Student: Which surface of the target, an HMA domain-containing protein, does this nanobody cover?

The target sequence is: MTQLEVLYRYEQHPTEAAMLALGNAREVYGVRRIHIDKEWKTILVEYDATRLNKQVVSQLLRRAGVDLVEEMPLIPPQPPAETPATSAAPAAPAK

The starting nanobody is: DVQLVESGGGLVQPGGSLRLSCAASESISNIPFLAWYRQGPGEQRELVAVISLFGRANYADSVKGRFTISRDNAKNMVYLLMSNLRPEDTAVYYCNRYYGEPWGQGTQVTVSS

Structure prediction before any mutation:
Amino acid sequence: MTQLEVLYRYEQHPTEAAMLALGNAREVYGVRRIHIDKEWKTILVEYDATRLNKQVVSQLLRRAGVDLVEEMPLIPPQPPAETPATSAAPAAPAK
Amino acid sequence: DVQLVESGGGLVQPGGSLRLSCAASESISNIPFLAWYRQGPGEQRELVAVISLFGRANYADSVKGRFTISRDNAKNMVYLLMSNLRPEDTAVYYCNRYYGEPWGQGTQVTVSS
Repeated sequence: MTQLEVLYRYEQHPTEAAMLALGNAREVYGVRRIHIDKEWKTILVEYDATRLNKQVVSQLLRRAGVDLVEEMPLIPPQPPAETPATSAAPAAPAK
Repeated sequence: DVQLVESGGGLVQPGGSLRLSCAASESISNIPFLAWYRQGPGEQRELVAVISLFGRANYADSVKGRFTISRDNAKNMVYLLMSNLRPEDTAVYYCNRYYGEPWGQGTQVTVSS
């Protein structure tokens, strides 16, 4: 069993109709799990690579009404350079 | 809203092993990516390992084959098993969500003979 993942970013939040259509897409042979993160506007799909490829996965998502804009890397980019300078909350003195 | 607290750091000799733990204040079952980062003295914070909600892990080239990330959604824990440690692995290690803020205190790992 060869399970792969693909991550997409979308622009407009899926409508109620699109969310229902995504429920039907989970019944497509080879689609295993779908997770939507509304905070980051991403959709993560686990699929059986012996049955599907990511081109078919993207078509299924678009057919359901998801406003896909790009495929995202599964390894996140490095944190912004300012993160170390902004990560220093003043430490309260310990007793 | 999820707080992540790192622990398990310490002083270890080159070639040694150490397991870092990251405890979440609430369920991680809906967090799509959890990661370990590290920051050496005077360096920028860098990604070490990331694990998806579905259990797939990815690693920076500098740690491939030596480090293993895992997540236990039932215990709300993320782990980093570090093996064959080298002096260049000396850093403060942080656990966080992909693009998450704020950062925790981290846990210090020192690899020294």

Tutor: It lies across a face of β-strands and the proline-rich stretch that follows them. Hydrophobic target residues such as L7, L44 and L74 share this surface with H35 and the acidic E5, D37 and E39. Numbering runs sequentially along each chain, without an antibody scheme. All structures and outcomes here come from computation, not from experiment. Each mutant is built on, and compared with, the best design so far, which we call the template.

Student: What does P32N, in the binder's CDR1, do?

Tutor: It is predicted to improve binding. Proline only rests against the target's D37, whereas asparagine hydrogen-bonds to the target's H35 and T42 and packs against its L44. An amide can both donate and accept hydrogen bonds, which probably suits this partly polar spot. The binder's N30 also gains a hydrogen bond to H35, and its Y98 reaches the target's M72. This mutant becomes the template.

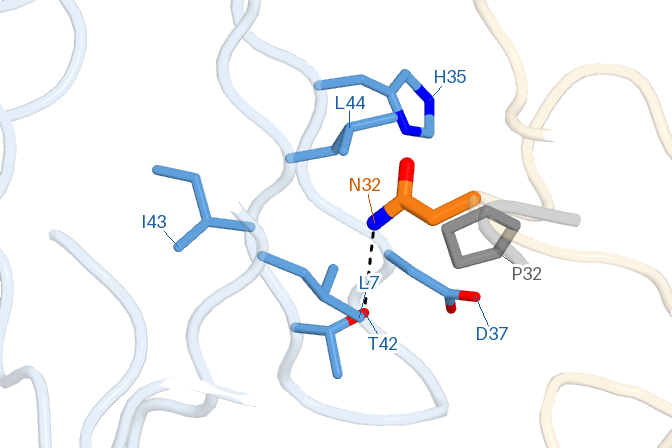
P32N near the target's H35, D37, T42 and L44, with the old side chain in gray, the new one in orange and target residues in blue. In every panel, a dashed line is a polar contact in that particular model; the description keeps to bonds found in a majority of the models.

Student: How about V50M in CDR2, with R97Y and E101Y in CDR3?

Tutor: Together they are expected to hurt, and the mutant cannot be placed reliably on the target. In the template, V50 touches the target's P76, E101 has no steady partner, and R97 forms salt bridges with the target's D37 and E39 while leaning on its W40. Losing that positive charge is a plausible cause, though the three substitutions cannot be separated.

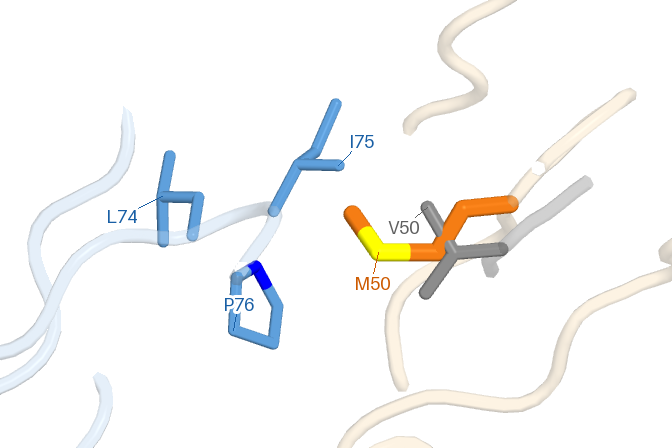
V50M beside the target's L74, I75 and P76.

Student: And L53I, in CDR2?

Tutor: Predicted binding is essentially unchanged. Leucine and isoleucine both pack against the target's H35, so the branching of the side chain seems to matter little. The template keeps leucine.

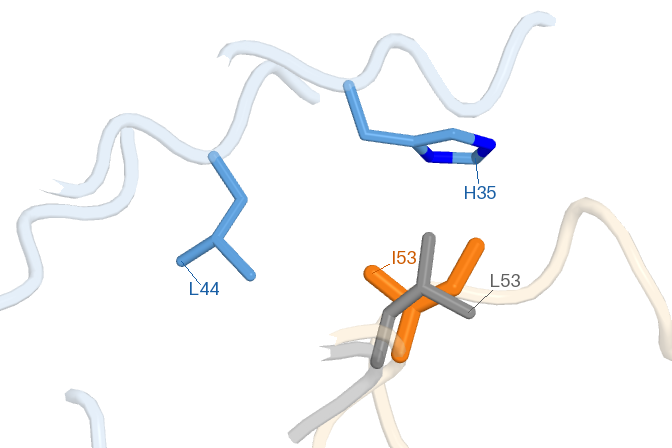
L53I with the target's H35 and L44.

Student: What happens with N30S, V50L and S52D?

Tutor: This combination is predicted to impair binding, and its position on the target is uncertain. The template's N30 hydrogen-bonds to the target's H35, V50 meets its P76, and S52 hydrogen-bonds to its E5. Aspartate at 52 would bring a negative charge up to that glutamate, so repulsion is a reasonable suspect, but the other substitutions may contribute.

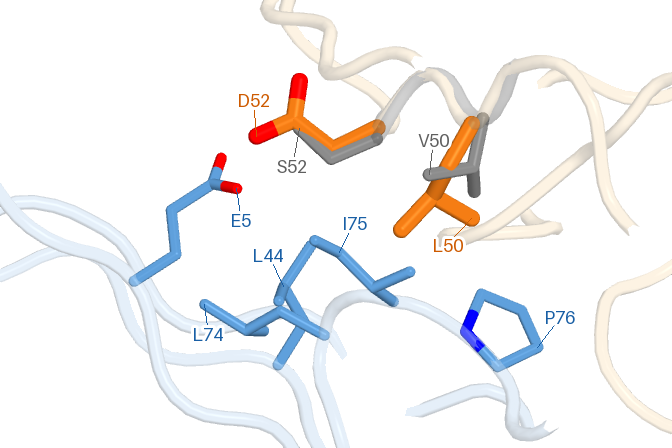
V50L and S52D near the target's E5, L74, I75 and P76, with the mutant laid onto the template's pose.

Student: What about F54P and N58S in CDR2, together with Y98F in CDR3?

Tutor: They are expected to hurt badly, and no dependable arrangement of the complex emerges. The template's F54 spreads over the target's R33, I34, H35, L44 and E46, and N58 touches its I75. The binder's Y98 lies against L7, M72 and nearby prolines of the target, and hydrogen-bonds to the P73 backbone. Proline could hardly cover the same area as phenylalanine, and Y98F removes a hydroxyl, but neither can be blamed alone.

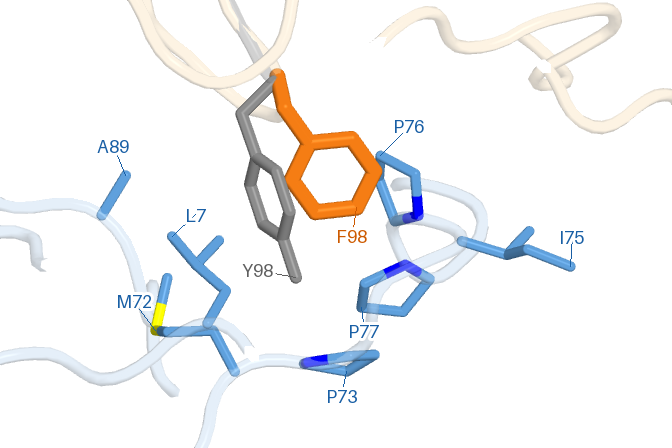
Y98F among the target's L7, M72, P73 and P76, with the mutant laid onto the template's pose.

Student: Does Y99W, in CDR3, make a difference?

Tutor: No appreciable change in binding is predicted. Tyrosine packs against the target's P77, and tryptophan against P90, farther along the target's tail. Trading one ring-on-proline contact for another apparently gains nothing, so tyrosine stays.

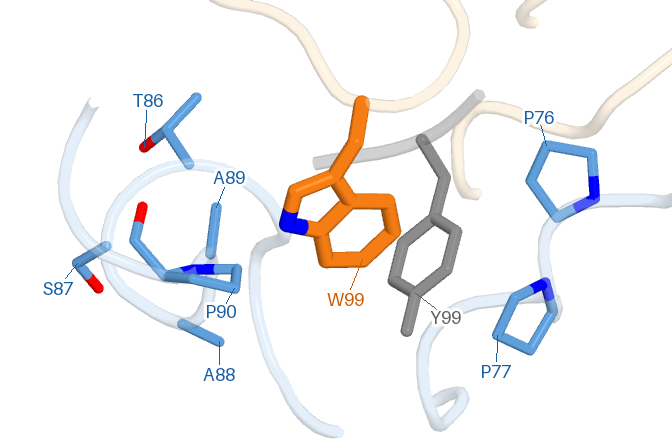
Y99W near the target's P76, P77 and P90.

Student: And its neighbor, with Y98G?

Tutor: That substitution is predicted to impair binding. Glycine gives up the ring that packs against the target's L7, M72, P73, P76 and P77, along with any side-chain hydrogen bonding, and the model no longer settles on a pose. Since nothing else is altered, tyrosine appears to matter here, although glycine may also loosen the loop.

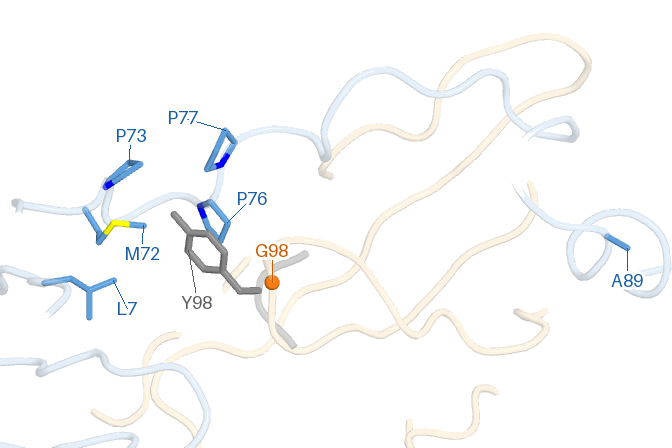
Y98G with the target's L7, M72, P73, P76 and P77.

Student: What does F54R do?

Tutor: It is expected to hurt severely, leaving no trustworthy pose. Arginine might look like a partner for the target's E46, but the same site includes the target's positive R33 and hydrophobic L44. A flexible, charged chain is probably a poor replacement for a flat ring lying across them.

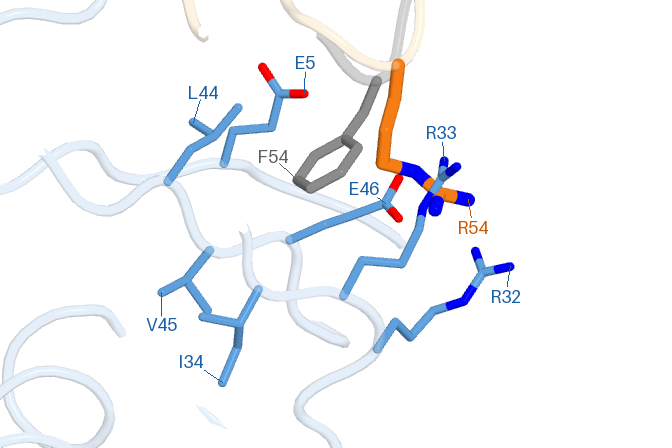
F54R near the target's E5, R33, L44 and E46, with the mutant laid onto the template's pose.

Student: How does N32Y fare?

Tutor: It is predicted to impair binding greatly. The template's asparagine fits against the target's L44 while hydrogen-bonding to its H35 and T42. Tyrosine is likely too bulky to reproduce that arrangement, though the mutant's placement is too uncertain to show a specific clash.

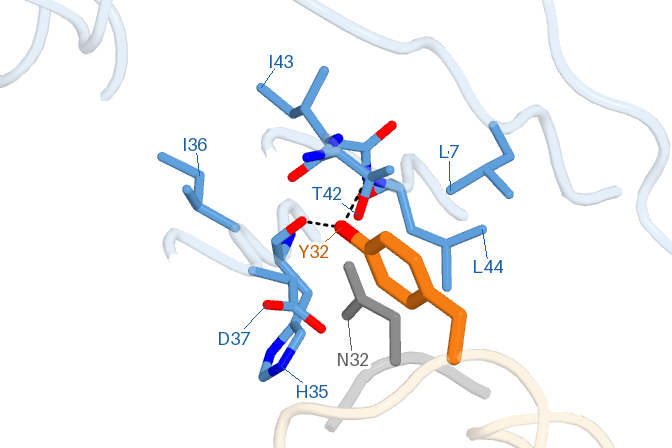
N32Y among the target's H35, D37, T42 and L44.

Student: Suppose S29H, in CDR1, comes with F54Y and Y98L?

Tutor: The set is expected to hurt, and again the binding geometry is unresolved. The template's S29 only grazes the target's H35, but F54 and Y98 both make broad contacts. One gains a hydroxyl that may need room and a partner, and the other loses its aromatic ring. Either could be responsible, and histidine at 29 is not ruled out.

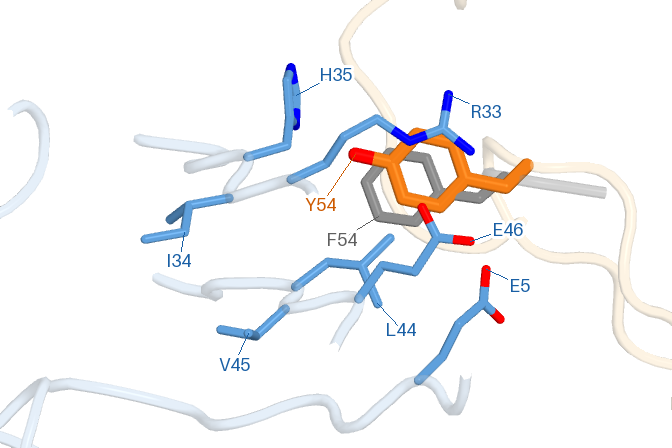
F54Y with the target's E5, R33, H35, L44 and E46.

Student: And S29Q by itself?

Tutor: It is expected neither to help nor to hurt. Glutamine, like serine, only brushes the target's H35, as suits a position at the rim of the interface. The template stays as it is.

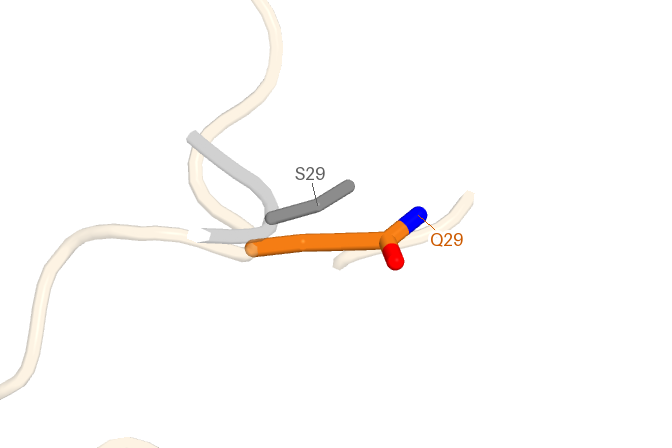
S29Q, with no target residue close enough to be drawn.

Student: What comes of N30H and F33M in CDR1, with Y99R in CDR3?

Tutor: This mutant is predicted to improve binding greatly, and it becomes the template. Position 30 exchanges its hydrogen bond to the target's H35 for one to E39. Methionine at 33 keeps phenylalanine's contacts with the target's L7 and L74 but gives up L44. Position 99 leaves the target's P77, and the arginine forms a salt bridge with E70 while packing against M72.

The whole pose shifts too. The binder's N32 gains hydrogen bonds to the backbone of the target's H35 and T42, while contacts with its I34, P76 and P79 are lost. Better pairing with acidic side chains and exposed backbone may explain the gain, but no single substitution can take the credit.

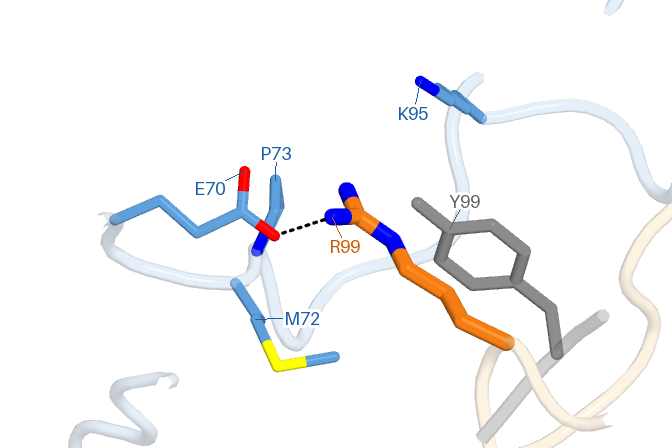
Y99R near the target's E70, M72 and P73, with the old binder laid onto the new pose.

Student: What does F54L do on this template?

Tutor: It is predicted to impair binding sharply. Leucine still touches the target's E5, R33, L44 and E46 but loses H35, and a new hydrogen bond from the binder's N58 to the target's L74 backbone does not compensate. Being hydrophobic seems insufficient here: the site probably needs the reach and flatness of the phenyl ring.

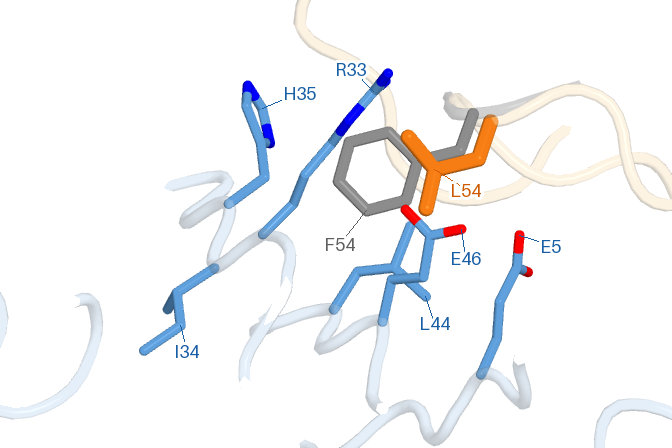
F54L among the target's E5, R33, H35, L44 and E46.

Student: And V50Q?

Tutor: Binding is predicted to stay about the same. Valine now scarcely reaches the target's L74, whereas glutamine packs against L74 and I75 and hydrogen-bonds to the I75 backbone. The cost of taking an amide out of water may cancel what those contacts offer. Valine is retained.

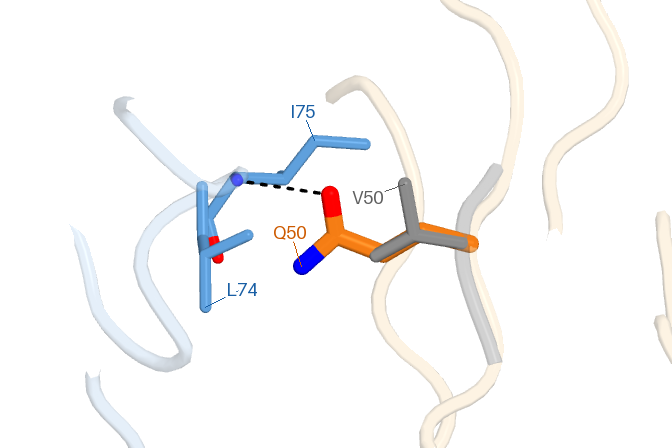
V50Q beside the target's L74 and I75, with the old binder laid onto the new pose.

Student: What about M33V?

Tutor: It is expected to help, and valine enters the template. Both side chains pack against the target's L7 and L74, and the binder's F54 regains contact with the target's I34. The contacts do little to explain the gain, but a compact, less flexible side chain may fit this hydrophobic patch at lower cost.

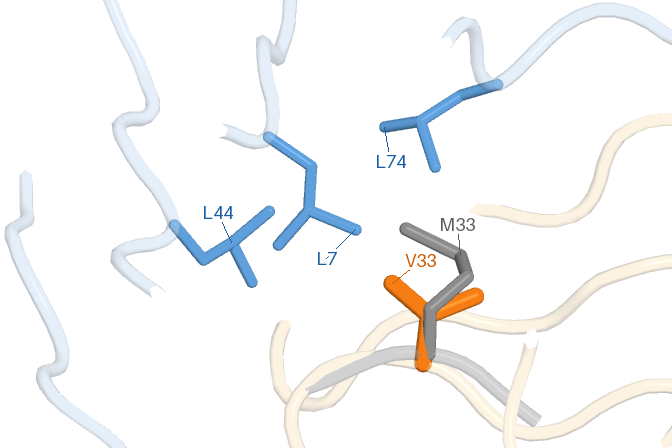
M33V with the target's L7, L44 and L74.

Student: Does G55R, in CDR2, change anything?

Tutor: Its predicted effect is negligible. Neither glycine nor arginine makes a lasting contact with the target. The binder's F54 loses the target's I34, and its framework residue D61 loses a hydrogen bond to the target's Q78, which suggests neither contact is decisive. Glycine stays.

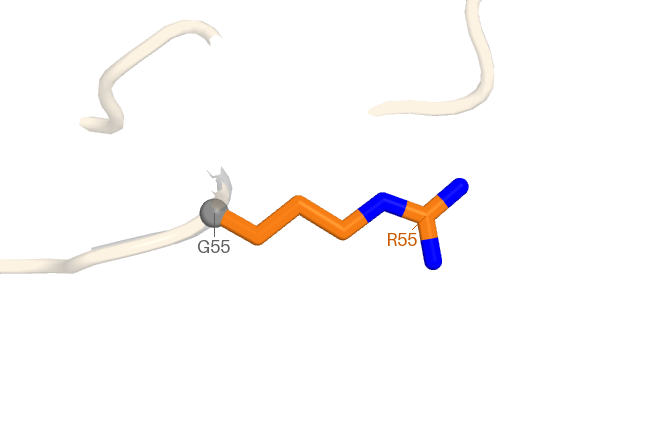
G55R, with no target residue near enough to be shown.

Student: How does L53I behave in this newer background?

Tutor: Once more, it is predicted to leave binding much as it is. Either side chain rests on the target's H35, and the binder's D61 again loses its hydrogen bond to the target's Q78 without evident cost. The template is unchanged.

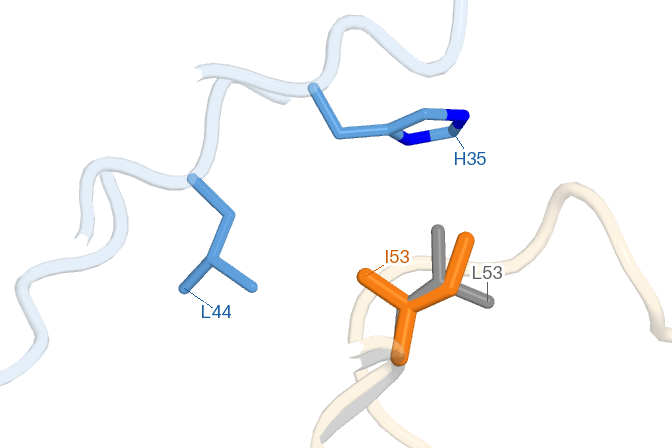
L53I in the newer template, beside the target's H35 and L44.

Student: What if H30N and R99Y restore the starting residues, alongside R56T in CDR2?

Tutor: That mutant is expected to hurt. Position 30 loses its hydrogen bond to the target's E39 and only skims H35 and D37. Tyrosine at 99 keeps the target's M72 but cannot form the salt bridge with E70. Threonine at 56 stays against the target's E5, trading arginine's hydrogen bond to the Q3 backbone for one to E5. The result fits a preference for positive groups facing this acidic surface, without isolating any one position.

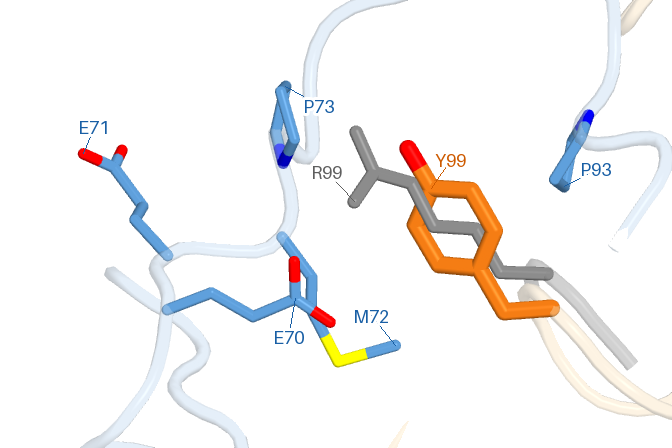
R99Y near the target's E70, M72 and P73.

Student: And N32D?

Tutor: It is predicted to impair binding heavily. Aspartate has almost the same shape as asparagine, and it still packs against the target's L7 and L44 and hydrogen-bonds to H35 and T42. However, the hydrogen bonds to their backbone disappear, and a negative charge now sits near the target's D37. Losing the amide's donor group and adding repulsion probably both contribute.

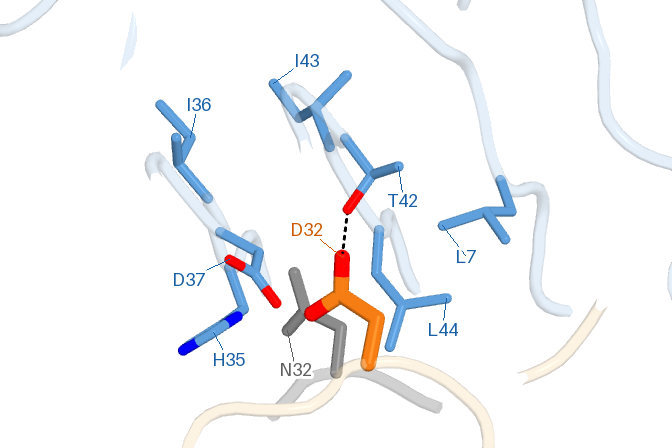
N32D among the target's H35, D37, T42 and L44.

Student: Which design comes out best overall?

Tutor: It is the template carrying N30H, P32N, F33V and Y99R relative to the start. It is predicted to bind far better than the starting nanobody, and its interface is modelled with confidence.

Its sequence is: DVQLVESGGGLVQPGGSLRLSCAASESISHINVLAWYRQGPGEQRELVAVISLFGRANYADSVKGRFTISRDNAKNMVYLLMSNLRPEDTAVYYCNRYRGEPWGQGTQVTVSS

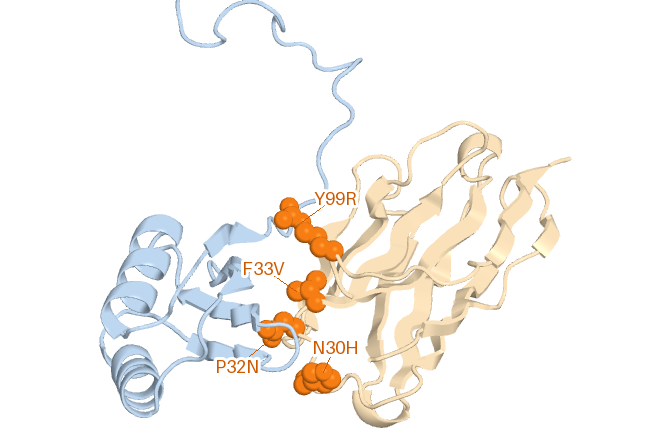
The whole final complex, with the target in pale blue, the binder in pale orange and the side chains that differ from the start as orange spheres.

Student: So what does this target want from a binder?

Tutor: The predictions favor three anchors on the binder. Position 32 needs a small, neutral amide that hydrogen-bonds to the target's H35 and T42, backbone included. Position 54 wants phenylalanine across the target's R33, H35, L44 and E46. Position 98 favors tyrosine against the target's L7, M72 and P73. A compact hydrophobic residue at 33, valine being the best tried, covers the target's L7 and L74.

Around that core, the predictions favor partners for the target's acids: H30 for E39, S52 and R56 near E5, and R99 for E70. Keeping the binder's R97, beside the target's W40, also looks prudent. The evidence for these is less direct, because it comes from combined substitutions.

Binder positions 29, 50, 53 and 55 tolerate the single substitutions tried, but gain nothing from extra contacts or a charge without a partner. What the predictions discourage is bulk or negative charge at 32, replacing the ring at 54, stripping the side chain from 98 and, more tentatively, placing an acid opposite the target's E5.